User: The target is a bacterial (2Fe-2S) ferredoxin domain-containing protein.

Target sequence: MKKKITVCIGSACHVKGSARVVEQLETLVKTYQVADKVELAGIFCTGNCQRGVSTTFDGKSFSLNENNTEEFFVKEVLPTLK

Starting nanobody, numbered sequentially: QVQLVESGGGLVQAGGSLRLSCAASGFTSIIVKMAWYRQAPGKEREWVAAISMRFGTTRYADSVKGRFTISRDNAKNTVYLQMNSLKPEDTAVYYCNVFAVDSDFNPYDYWGQGTQVTVSA

All structures here, and every gain, loss or tie in binding, are computed rather than measured.

The first step is I30R in the binder's CDR1, where Ile30 rests against the target's Tyr32. What happens?

Advisor: Predicted binding is sharply reduced, so the starting design remains the reference. No reliable bound arrangement emerges. A long, charged arginine probably substitutes poorly for a compact hydrocarbon beside that aromatic ring.

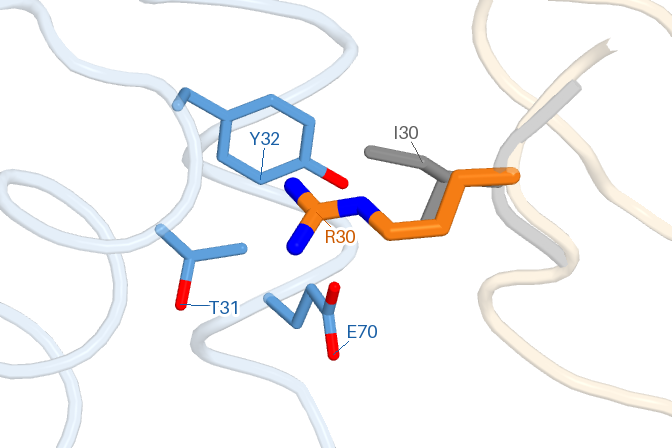
I30R overlaid on the reference pose near target Thr31, Tyr32 and Glu70, with the old side chain gray, the new one orange and target residues blue. Here and below, any dashes link polar atoms that lie close in one sampled model; the description keeps to bonds found in a majority of the models.

User: In CDR3, Val101 touches the target's Tyr32 and Val74. What does V101A do?

Advisor: The predicted effect is strongly negative, and valine stays. The variant cannot be placed with confidence. Losing two methyl groups likely leaves a gap between those hydrophobic target residues.

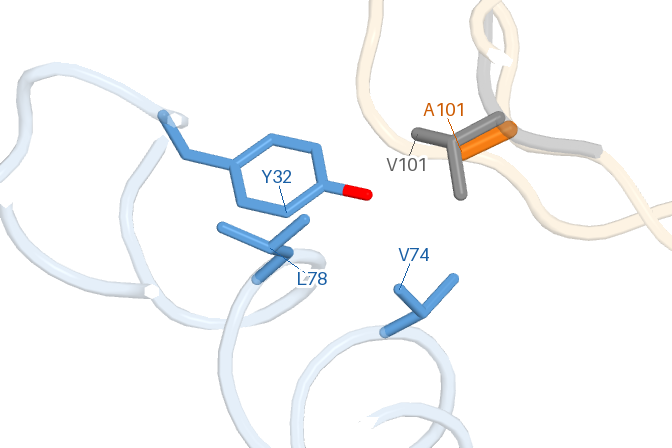
V101A beside target Tyr32, Val74 and Leu78.

User: And V101I, at that same contact with Tyr32 and Val74?

Advisor: Predicted binding is essentially unchanged, so the edit is not kept. Isoleucine meets both partners, suggesting room for an extra carbon but no reward for it. Elsewhere, binder Ser52 gains a hydrogen bond and Phe105 reaches target Tyr32, while binder Lys33 and Arg54 lose salt bridges and Thr57 loses a hydrogen bond.

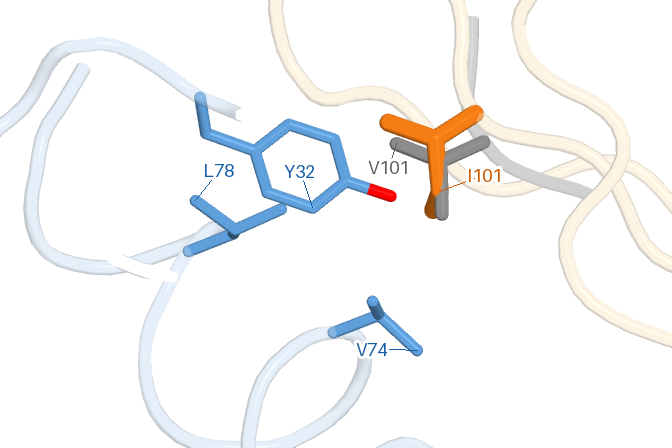
V101I among target Tyr32, Val74 and Leu78.

User: Phe55 in CDR2 lies against the target's Gln24, Thr27, Leu28 and Glu70. How does F55I fare?

Advisor: Predicted binding is weaker, and Phe55 is retained. Isoleucine keeps three partners but misses Thr27, and the binder's two salt bridges disappear, although its Ser52 gains a hydrogen bond. A branched chain may cover this helical surface less well than a flat ring.

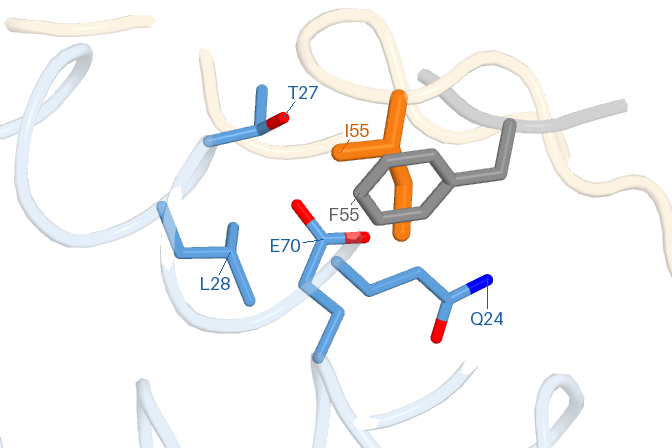
F55I with target Gln24, Thr27, Leu28 and Glu70.

User: What about F55V, replacing the ring that spans those four target residues?

Advisor: It is computed to be highly unfavorable and is discarded. No dependable pose is found. Valine is hydrophobic too, so that property alone seems insufficient without phenylalanine's reach and shape.

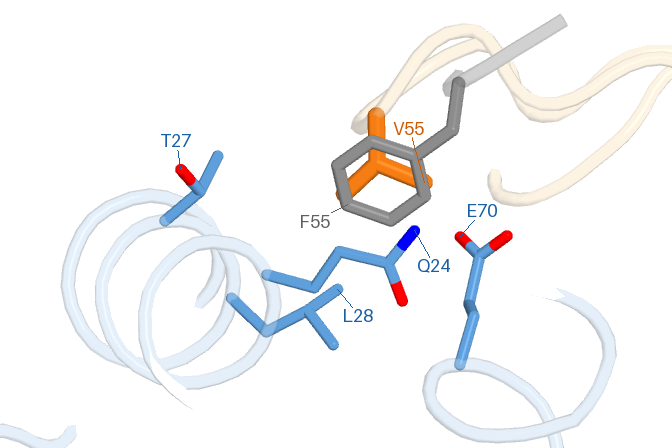
F55V facing target Gln24, Thr27, Leu28 and Glu70.

User: F55R puts a positive charge where the ring meets the target's Leu28 and Glu70. What is the result?

Advisor: The edit is predicted to destabilize the complex substantially, so it is dropped. Its placement is uncertain. Arginine could in principle pair with glutamate, but that apparently cannot replace nonpolar packing against Leu28.

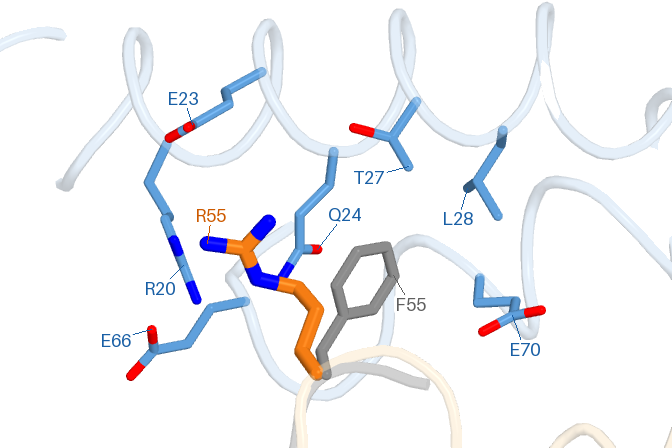
F55R superimposed on the reference pose, with target residues including Gln24, Thr27, Leu28 and Glu70.

User: F55H offers the same target patch, around Thr27 and Leu28, a different ring. How does it compare?

Advisor: Predicted binding is much weaker, and the reference stands. There is no trustworthy pose to inspect. Histidine is smaller and more polar, so aromatic character by itself does not appear to be enough.

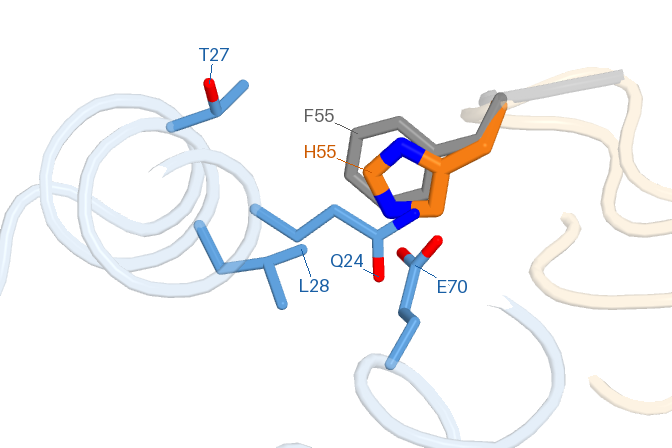
F55H laid over the reference pose by target Gln24, Thr27, Leu28 and Glu70.

User: Next door, Arg54 touches the target's Thr31 and forms a salt bridge with its Glu70. What follows from R54Y?

Advisor: A large reduction in predicted binding follows, so arginine stays. The complex has no well-defined arrangement. Tyrosine removes the charge and adds a broad, rigid ring that may fit badly here, though this step cannot separate those effects.

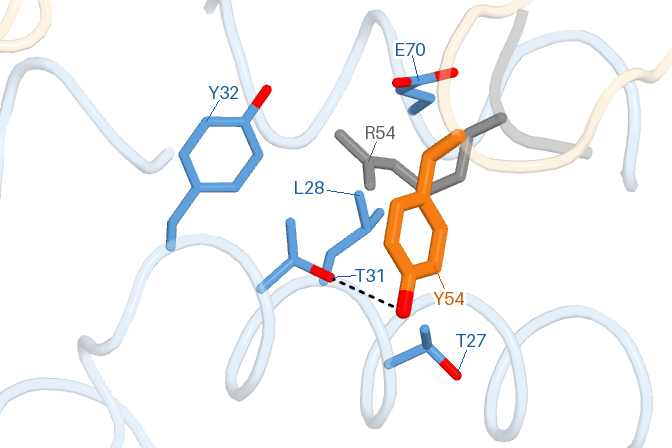
R54Y near target Thr27, Leu28, Thr31, Tyr32 and Glu70.

User: Back at Phe55, with its contacts to target Gln24, Thr27, Leu28 and Glu70, what does F55S do?

Advisor: Its predicted effect is negative, and it is set aside. Again the pose is unresolved. Serine presumably leaves the patch uncovered, but nothing here explains why it costs less than valine, arginine or histidine.

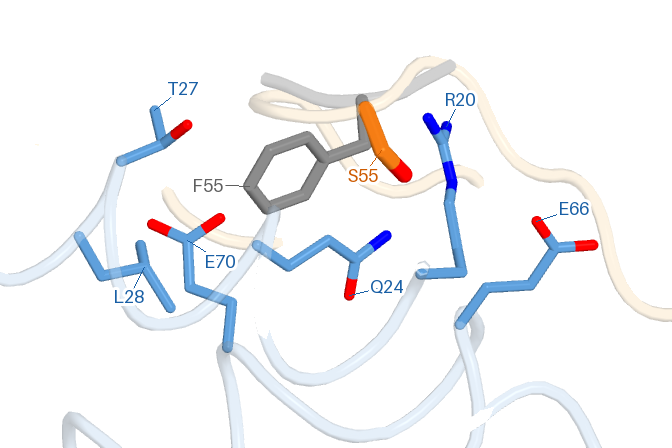
F55S overlaid on the reference pose, with target residues including Gln24, Thr27, Leu28 and Glu70.

User: Pro107 in CDR3 only grazes the target's Val74. What about P107R?

Advisor: Predicted binding stays about level, and proline remains. Arginine lies against target Val74 and Lys75 and hydrogen-bonds to the Val74 backbone. The cost of ordering a flexible side chain beside another positive charge may offset these contacts.

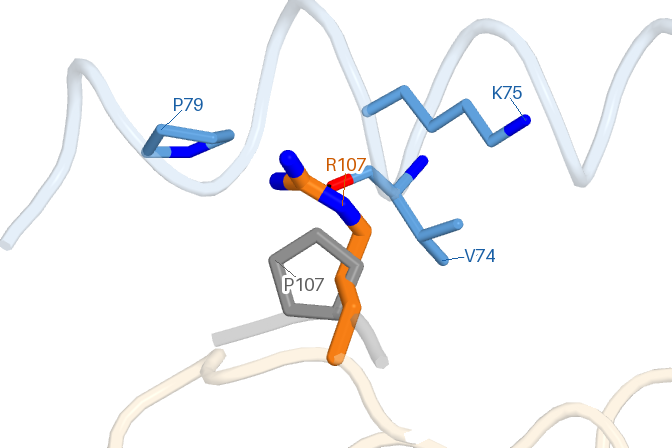
P107R alongside target Val74, Lys75 and Pro79.

User: Phe99, also in CDR3, contacts the target's Glu71, Val74 and Lys75. How does F99Y turn out?

Advisor: Predicted binding is improved, and this variant becomes the reference. Tyrosine itself keeps only Val74. However, binder Val32 now reaches Val74, Phe105 reaches target Leu81, and Ser52 hydrogen-bonds to target Glu70. The binder's Lys33 and Arg54 salt bridges and its Thr57 hydrogen bond to target Asn67 are lost. The gain may come from the binder settling into better hydrophobic packing overall.

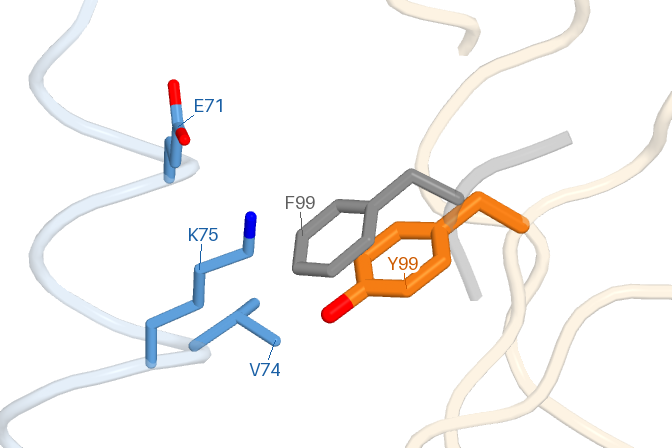
F99Y next to target Glu71, Val74 and Lys75.

User: In this reference, Pro107 has no consistent contact with the target. What does P107V give?

Advisor: The edit is computed to be unfavorable and is not adopted. Valine touches target Val74, while binder Arg54 regains its salt bridge and Arg59 meets target Asn67. These added contacts do not explain the decline. Proline may help shape the loop, although arginine was tolerated earlier.

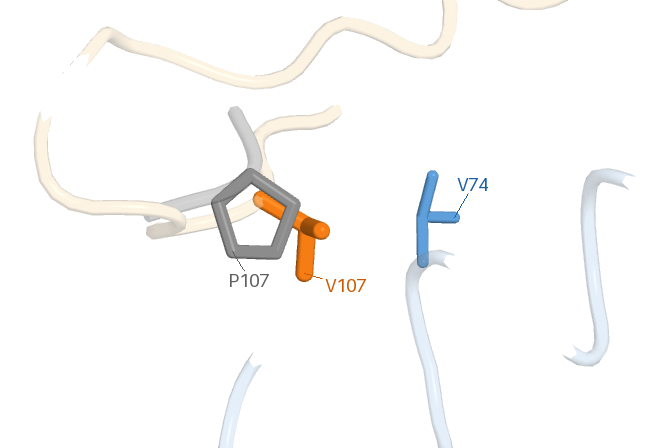
P107V beside target Val74.

User: Arg54 now packs against and hydrogen-bonds to the target's Thr31. What is the effect of R54L?

Advisor: Predicted binding is stronger, so the new reference carries both R54L and F99Y. Leucine sits against target Thr27 instead, and binder Thr57 stops packing against target Glu66. With the salt bridge already gone, a moderately sized nonpolar chain probably suits this spot better than a charged one or the bulky tyrosine tried before.

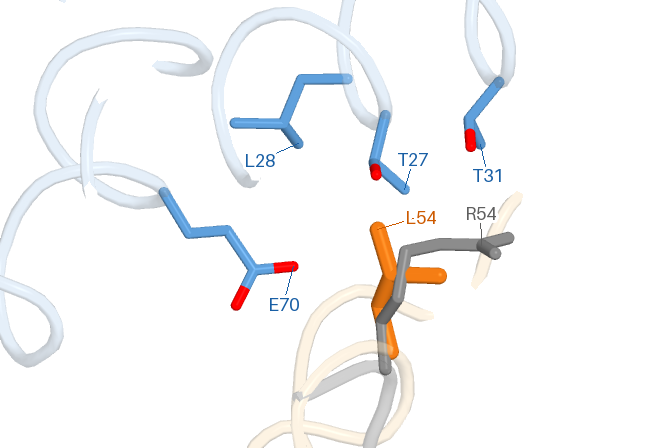
R54L among target Thr27, Leu28, Thr31 and Glu70.

User: Tyr99 touches the target's Val74. What happens if Y99F restores the original residue?

Advisor: Predicted binding is practically unchanged, and the reference keeps tyrosine. Phenylalanine makes the same contact. With Leu54 present the hydroxyl seems dispensable, so its earlier benefit may depend on the surrounding sequence.

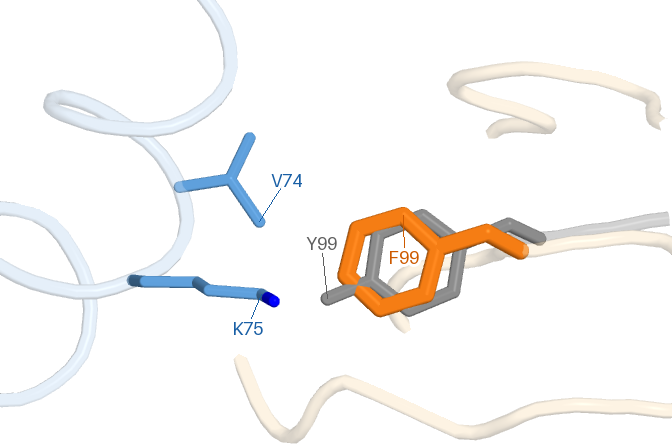
Y99F near target Val74 and Lys75.

User: Phe105 in CDR3 nestles against the target's Val34, Leu78, Leu81 and Lys82. How does F105Q do?

Advisor: It is predicted to destabilize the complex greatly and is rejected. Glutamine holds only Leu78, and new contacts from binder Tyr99 to target Lys75 and from Val101 to Leu78 do not compensate. This largely hydrophobic cluster likely needs a broad ring more than a polar amide.

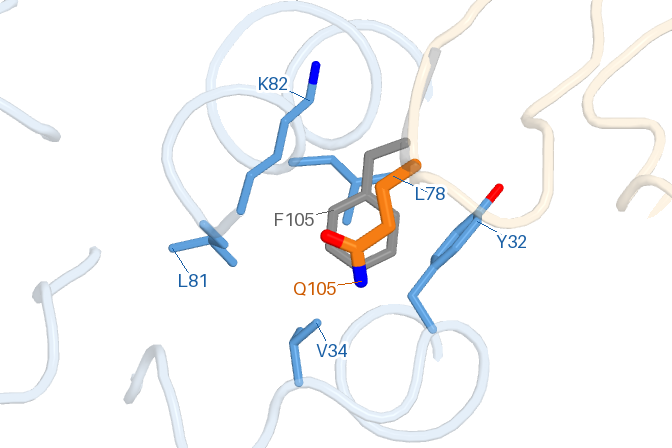
F105Q with target Tyr32, Val34, Leu78, Leu81 and Lys82.

User: Ser52 in CDR2 hydrogen-bonds to the target's Glu70. What about S52H?

Advisor: Predicted binding is greatly reduced, so serine stays. Histidine touches Glu70 but makes no hydrogen bond. A small hydroxyl probably reaches the carboxylate at a spacing the larger ring cannot match.

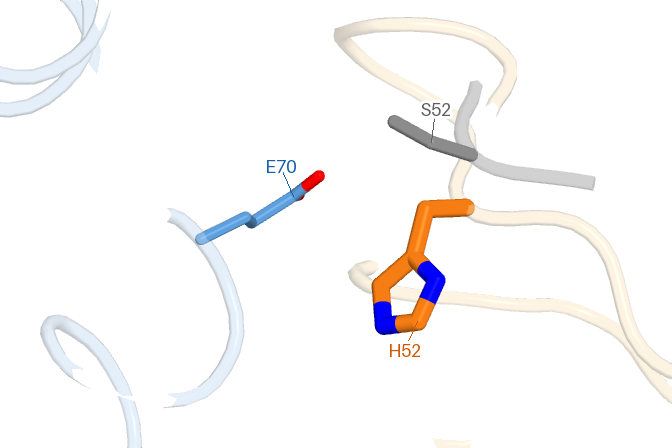
S52H facing target Glu70.

User: Arg59 in CDR2 just brushes the target's Asn67 and Glu71. What does R59H do?

Advisor: The predicted effect is neutral, and arginine is kept. Histidine rests against Asn67, but this position seems peripheral enough that either residue serves.

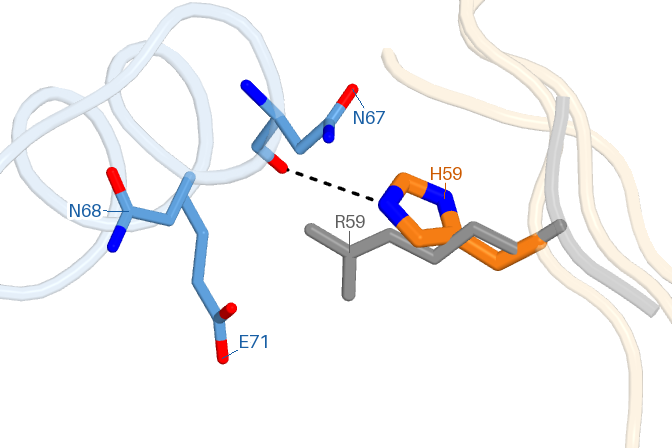
R59H near target Asn67, Asn68 and Glu71.

User: And F105Y, where the binder's ring meets target Val34, Leu78, Leu81 and Lys82?

Advisor: Predicted binding is about the same, leaving Phe105 in place. Tyrosine preserves all those contacts. Taken with the glutamine result, this suggests that the ring does the work and the hydroxyl is merely tolerated.

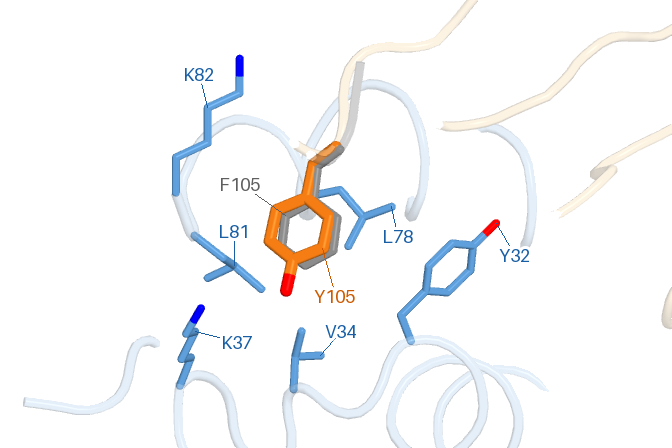
F105Y with target residues including Val34, Leu78, Leu81 and Lys82.

User: Leu54 leans on the target's Thr27. What comes of L54E?

Advisor: It is computed to be very unfavorable, and leucine is retained. Glutamate still touches Thr27 and also packs against and hydrogen-bonds to target Thr31, while binder Thr57 meets target Asn67. Partly burying a negative charge near the target's Glu70 likely outweighs these additions.

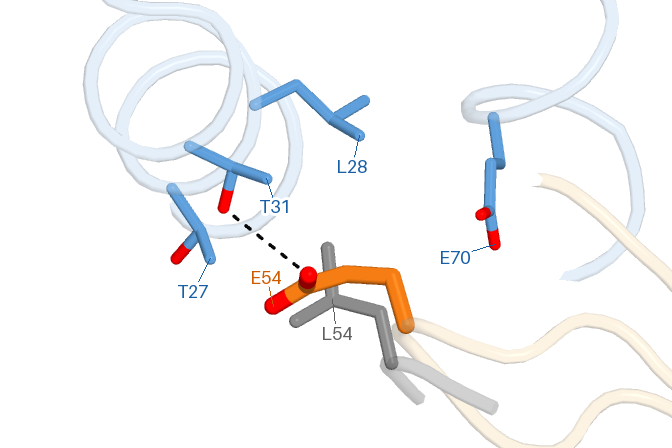
L54E beside target Thr27, Leu28, Thr31 and Glu70.

User: Which design is best overall?

Advisor: The one carrying F99Y and R54L. Its predicted binding is much stronger than that of the starting nanobody, and its modelled interface is moderately confident.

Final sequence: QVQLVESGGGLVQAGGSLRLSCAASGFTSIIVKMAWYRQAPGKEREWVAAISMLFGTTRYADSVKGRFTISRDNAKNTVYLQMNSLKPEDTAVYYCNVYAVDSDFNPYDYWGQGTQVTVSA

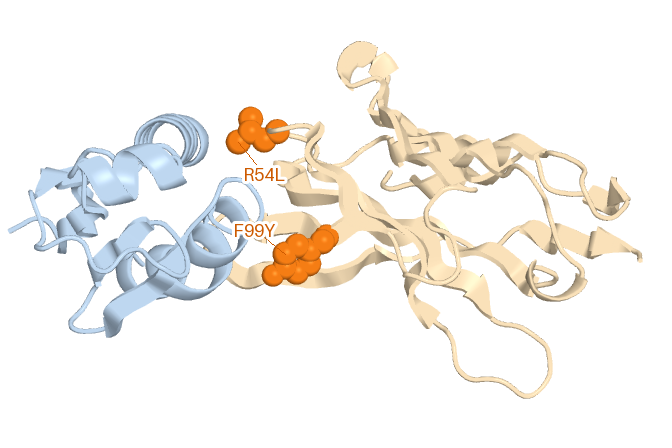
The final complex, with the target pale blue, the binder pale orange and the side chains that differ from the start as orange spheres.

User: What does this target want from a binder?

Advisor: The predictions favor well-fitted hydrophobic contacts on its helices, anchored by two binder rings. Position 55 prefers phenylalanine, over the target's Gln24, Thr27, Leu28 and Glu70. Position 105 takes phenylalanine or tyrosine, against the target's Val34, Leu78, Leu81 and Lys82.

Between these anchors, they favor binder Ile30 on target Tyr32, valine or isoleucine at 101 across Tyr32 and Val74, tyrosine or phenylalanine at 99 on Val74, and leucine at 54 on Thr27. Binder Ser52 supplies a small hydrogen-bond donor to target Glu70. The binder's Val32 packing and its Asn106 hydrogen bond to target Lys82 also appear in the model, though neither position was varied.

The predictions argue against smaller or more polar replacements at 55, glutamine at 105, alanine at 101, arginine at 30, histidine at 52, and tyrosine or glutamate at 54. Added contacts at peripheral positions 59 and 107 bring no predicted gain, and valine at 107 has a cost. The starting salt bridges appear expendable, since the best design has neither.